# Fitting a minibinder to a Paenibacillus N-acetyltransferase

The surface this binder covers on its target, an N-acetyltransferase from Paenibacillus, is mostly loops, with some helix alongside. Aromatic rings and prolines lie among acidic side chains and exposed backbone.

Target sequence: MLLNIKSYIRKAQVAELFSYAVFPDDKSIEQAVQAYESNDAWQLYGYEDGELLVGMIGYEKSGDDLIVHHISVIPENRGLGYGRGMILEAMTKEKPKRVIAETDEEAVDFYRNIGFIVQSLGERYPGTERFRCVYEVDEAEEE

Starting binder, 63 residues in three helices: SNREEYLRERRLRMAQKAVKYIYRQVKAGRKEEAIATLEQLIDQVSDEEVLRYFRNVLEEIKQ

Every verdict on binding here, like every structure, is computed rather than measured. In each round, a script makes swaps in the reference, the best design so far.

## Round 1: R3Y/A18H

Can aromatic rings replace two residues on binder helix 1? Arg3 forms salt bridges with target Glu16 and Glu76, while Ala18 grazes target Pro126 and Gly127.

Predicted binding is sharply reduced, and the pair is dropped. The binder has no reliable placement. Lost charge pairing or crowding by histidine could be responsible.

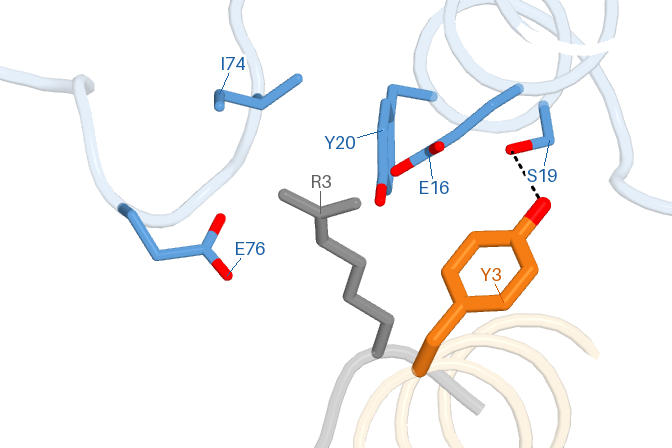
R3Y beside target Glu16 and Glu76, with the old side chain gray, the new one orange and target residues blue. Throughout, dashed lines are the polar contacts of just the one model drawn; only those that persist from model to model count as bonds in the text.

## Round 2: Y21N/D43G

What happens when two side chains shrink? Tyr21, on helix 1, rests against target Glu123, Pro126 and Gly127. Asp43, on helix 2, hydrogen-bonds through its backbone to target Lys27.

The modelled interface deteriorates, so the reference stays. Gly43 keeps the backbone bond, while Asn21 trades ring packing for a hydrogen bond to target Gly127, possibly a poor exchange.

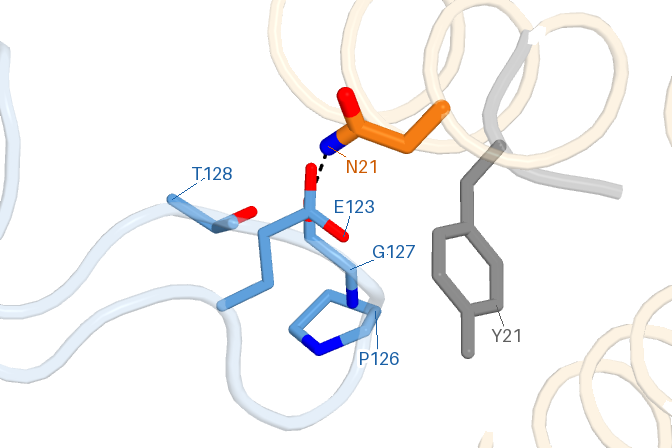
Y21N near target Glu123, Pro126 and Gly127.

## Round 3: M14K/D47N

How does a more positive binder fare? Met14, on helix 1, lies against target Phe23, and the backbone of loop residue Asp47 bonds to target Asp25.

The pair is predicted to improve binding and becomes the reference. Lys14 retains the ring contact and adds salt bridges to target Asp104 and Glu106; Asn47 only skims target Asp25. Better charge matching is plausible, though neither swap is tested alone.

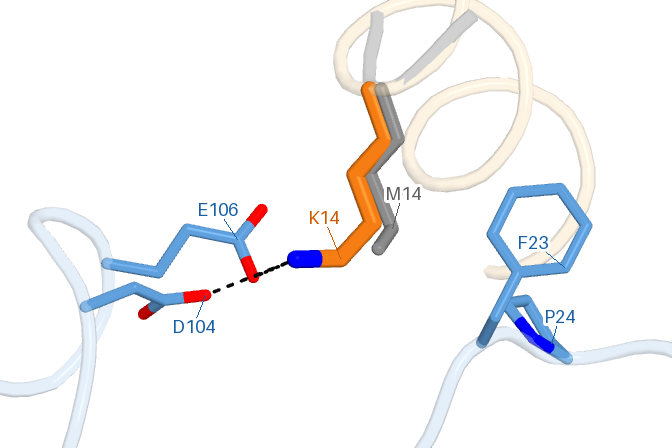
M14K among target Phe23, Asp104 and Glu106.

## Round 4: Q44G

Does the end of helix 2 need Gln44, which lightly brushes target Asp25, Lys27, Ser28 and Tyr125?

The glycine variant comes out ahead in the prediction and is carried forward. The contacts do not explain why: none is gained, and binder Val45 and Val50 lose their packing against target Phe23.

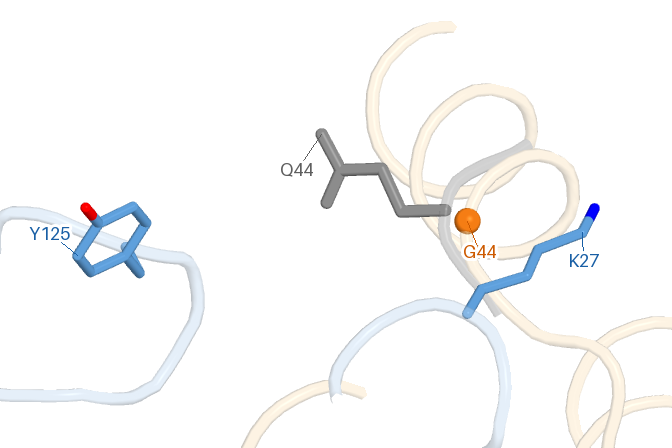
Q44G near target Lys27 and Tyr125.

## Round 5: Y23R/E32K

What about Tyr23 on helix 1 and Glu32 on helix 2, neither in consistent contact with the target?

Predicted binding is essentially unchanged, and the reference stands. The replacements make no lasting contact either, suggesting that positive charge does little without a partner.

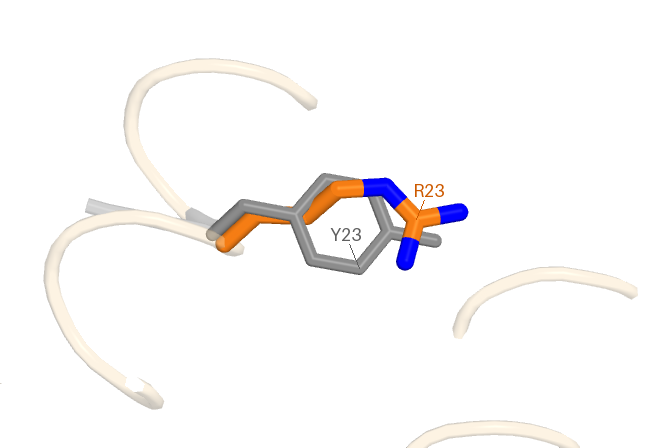
Y23R, with no target residue close enough to draw.

## Round 6: R3Y/R10L/R24E

Are the arginines along helix 1 replaceable? Arg3 pairs with target Glu16 and Glu76, and Arg24 with target Glu123. Arg10 pairs with target Glu106, leans on target Tyr20 and hydrogen-bonds to the target backbone at Ser19 and Val22.

This variant is expected to be a far weaker binder and is discarded. No convincing complex emerges, perhaps because charge pairing is removed all along the helix.

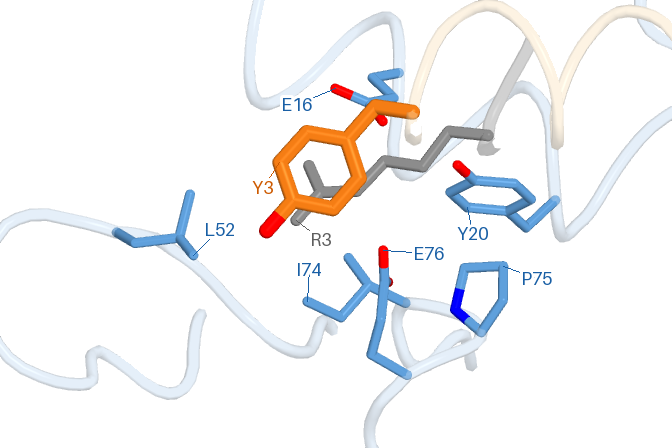
R3Y near target Glu16, Ile74 and Glu76.

## Round 7: R10K/K14M/K17E

What if the middle of helix 1 becomes less positive? Binder Arg10, Lys14 and Lys17 form salt bridges with the target's acidic run of Asp104, Glu105 and Glu106.

The prediction comes out about level, leaving the reference in place. Those bridges vanish, but Lys10 bonds to the backbone of target Tyr20 and meets target Pro24. Binder Met14 and Val45 touch target Phe23, and Glu17 touches target Gly127. The new contacts may compensate.

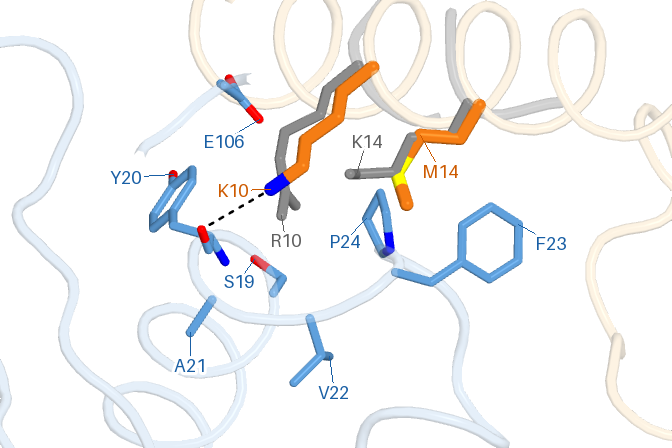
R10K and K14M beside target Tyr20, Phe23, Pro24 and Glu106.

## Round 8: R10P

Can proline stand in for Arg10, which engages the target's backbone and its Glu106?

The swap is predicted to impair binding severely and is rejected. The binder finds no dependable position. Proline cannot donate arginine's hydrogen bonds and probably distorts the helix too.

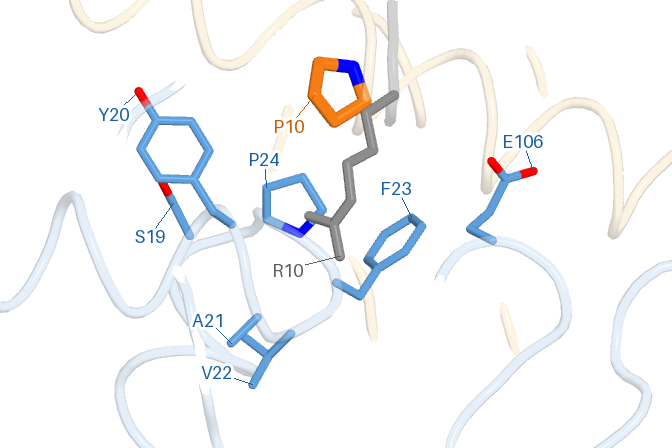
R10P near target Ser19, Val22 and Glu106.

## Round 9: L7T/A18S/I61V

What do three uncharged swaps do? On helix 1, Leu7 sits against target Ser19, Tyr20 and Pro24, and Ala18 grazes target Pro126. Ile61, on helix 3, has no regular target partner.

The modelled interface improves, making this the reference. Thr7 keeps only target Pro24, while Ser18 and Val61 behave like their predecessors. Binder Val50 regains target Phe23, and binder Arg13 loses its bridge to target Glu106. These shifts offer no clear explanation.

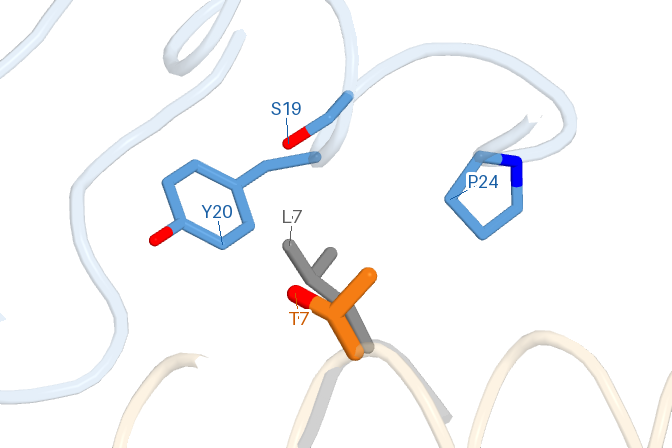
L7T beside target Ser19, Tyr20 and Pro24.

## Round 10: R11E

What follows a charge reversal at Arg11? This helix 1 residue lies across target Phe23 and Pro24 and hydrogen-bonds to that proline's backbone.

The variant falls far behind in the prediction and is set aside. It yields no trustworthy bound structure. Glutamate cannot donate that bond and may be repelled by target Asp25.

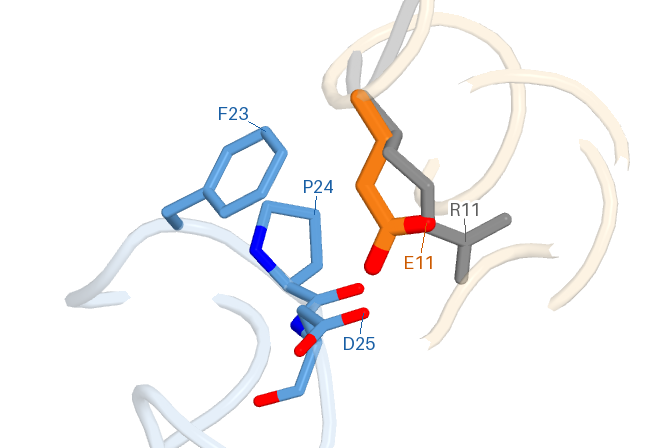
R11E, laid onto the earlier design's pose, near target Phe23, Pro24 and Asp25.

## Round 11: R11S

Would small, neutral serine serve where Arg11 meets target Phe23 and Pro24?

Predicted binding is greatly reduced, so arginine stays. Ser11 touches both residues but lacks the backbone bond. Arginine's reach and hydrogen bonding therefore seem to matter, beyond simply avoiding negative charge.

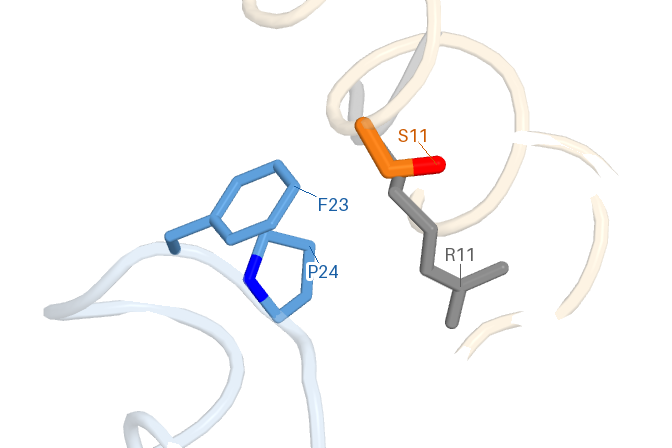
R11S against target Phe23 and Pro24.

## Round 12: R10I

Can a hydrophobic side chain replace Arg10 and its polar links to target Ser19, Val22 and Glu106?

A weaker binder is expected, and the swap is not kept. Ile10 touches target Pro24 but makes none of those links, and binder Lys14 also loses target Glu106. Packing apparently repays only part of the loss.

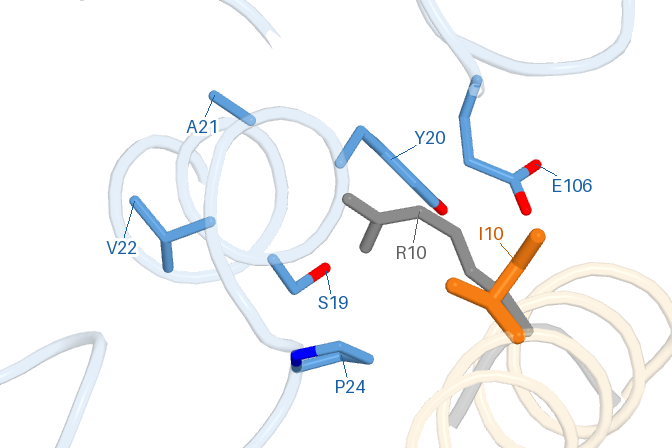
R10I among target Ser19, Val22, Pro24 and Glu106.

## Round 13: Y23R/G44E

Do new charges at the margins matter? Binder Tyr23 has no persistent target contact, and Gly44 just skims target Asp25 and Lys27.

Predicted binding hardly moves, and the reference holds. Arg23 finds no partner, while Glu44 merely brushes target Asp25, Lys27 and Tyr125, which may explain the indifference.

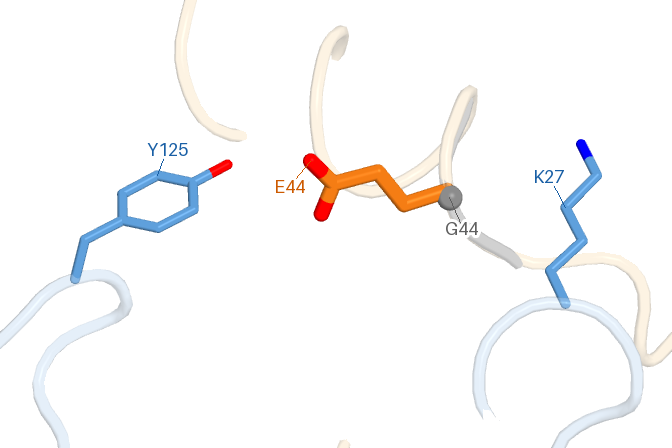
G44E near target Lys27 and Tyr125.

## Round 14: R10I/K17M/Y21L

How does a more aliphatic helix 1 perform? Binder Arg10 and Lys17 pair with target Glu106 and Glu105 respectively, and Tyr21 covers target Glu123, Pro126 and Gly127.

The trio is predicted to impair binding heavily and is dropped. No credible docking results. Since R10I alone costs less, the other swaps probably add to the damage.

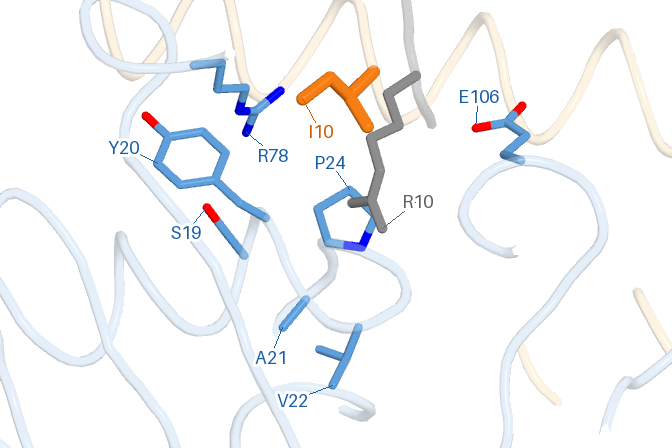
R10I near target Ser19, Tyr20, Val22 and Glu106.

## Round 15: R10K/Y21L

What if position 10 keeps its charge while position 21 loses its ring? Arg10 bonds to target Ser19, Val22 and Glu106; Tyr21 lies on the target's Pro126 loop.

The modelled interface deteriorates markedly, and the reference is retained. Lys10 shifts to target Tyr20 and Pro24, Leu21 misses target Glu123, and binder Lys14 loses target Glu106. Lys10 is tolerated in round 7, which casts suspicion on Y21L, although the accompanying residues differ.

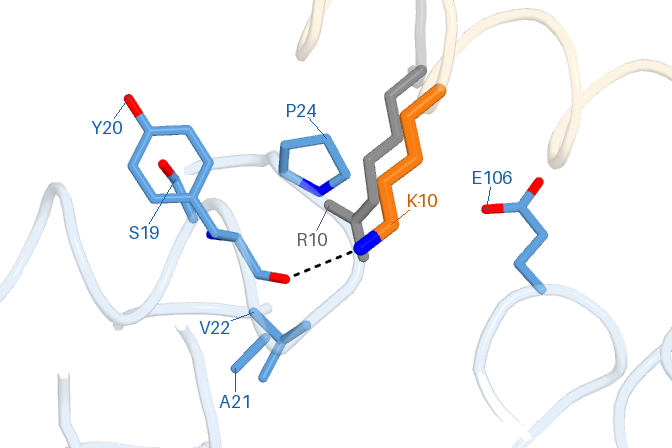
R10K beside target Tyr20, Pro24 and Glu106.

## Round 16: Y6K/R13Y/Y21A

Can helix 1 carry its rings elsewhere? Tyr6 nestles against target Tyr20, Pro75 and Arg78, hydrogen-bonding to the last. Arg13 grazes target Glu106, and Tyr21 covers the target's Pro126 loop.

This design comes out far behind in the prediction and is not adopted. Lys6 has no stable partner, Tyr13 only brushes target Glu105, and Ala21 retains just target Pro126. Lost aromatic packing is the likely cause.

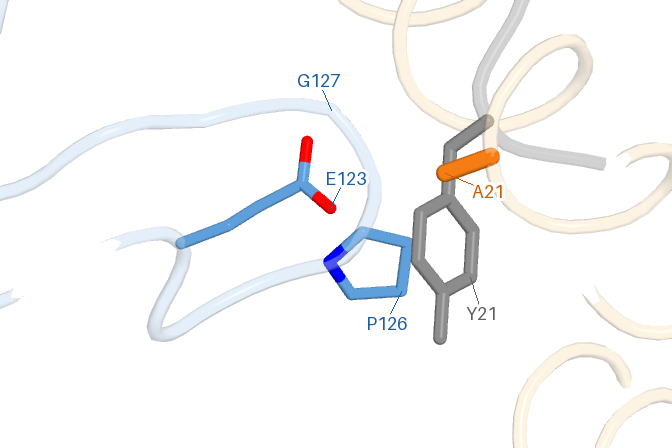
Y21A near target Glu123, Pro126 and Gly127.

## The final design: L7T/M14K/A18S/Q44G/D47N/I61V

The best design combines the swaps of rounds 3, 4 and 9. Its interface is confidently modelled, and it is expected to be a much stronger binder than the start.

Final sequence: SNREEYTRERRLRKAQKSVKYIYRQVKAGRKEEAIATLEQLIDGVSNEEVLRYFRNVLEEVKQ

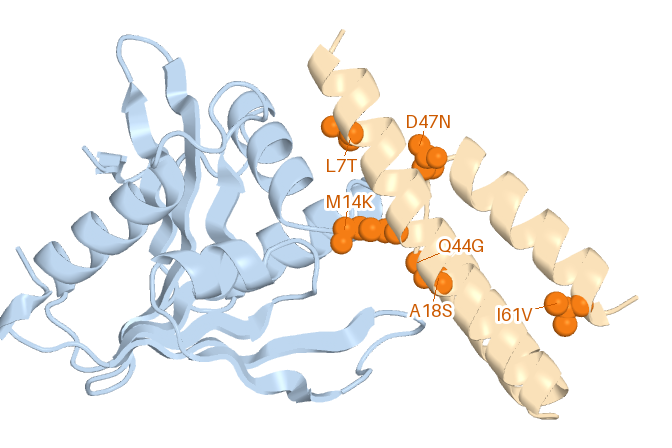
The final complex, with the target pale blue, the binder pale orange and side chains that differ from the start as orange spheres.

## What this target wants

The predictions favor a helix 1 with long, positive side chains that reach the target's backbone and acids. Single swaps make the clearest case for Arg11, over target Phe23 and Pro24, and for Arg10, at target Ser19, Val22 and Glu106.

Evidence from combined swaps is less direct. It favors binder Tyr6 and Tyr21 against the target's proline-containing loops, and Arg3 and Arg24 opposite target glutamates. Binder Lys14 suits a spot between a ring and acids, though methionine serves in one combination. Small residues fit at binder positions 7 and 44, while 23 and 32 appear permissive.

The predictions disfavor proline or isoleucine at binder position 10, a short or acidic residue at 11, and combinations that strip away the interface tyrosines or the outer arginines.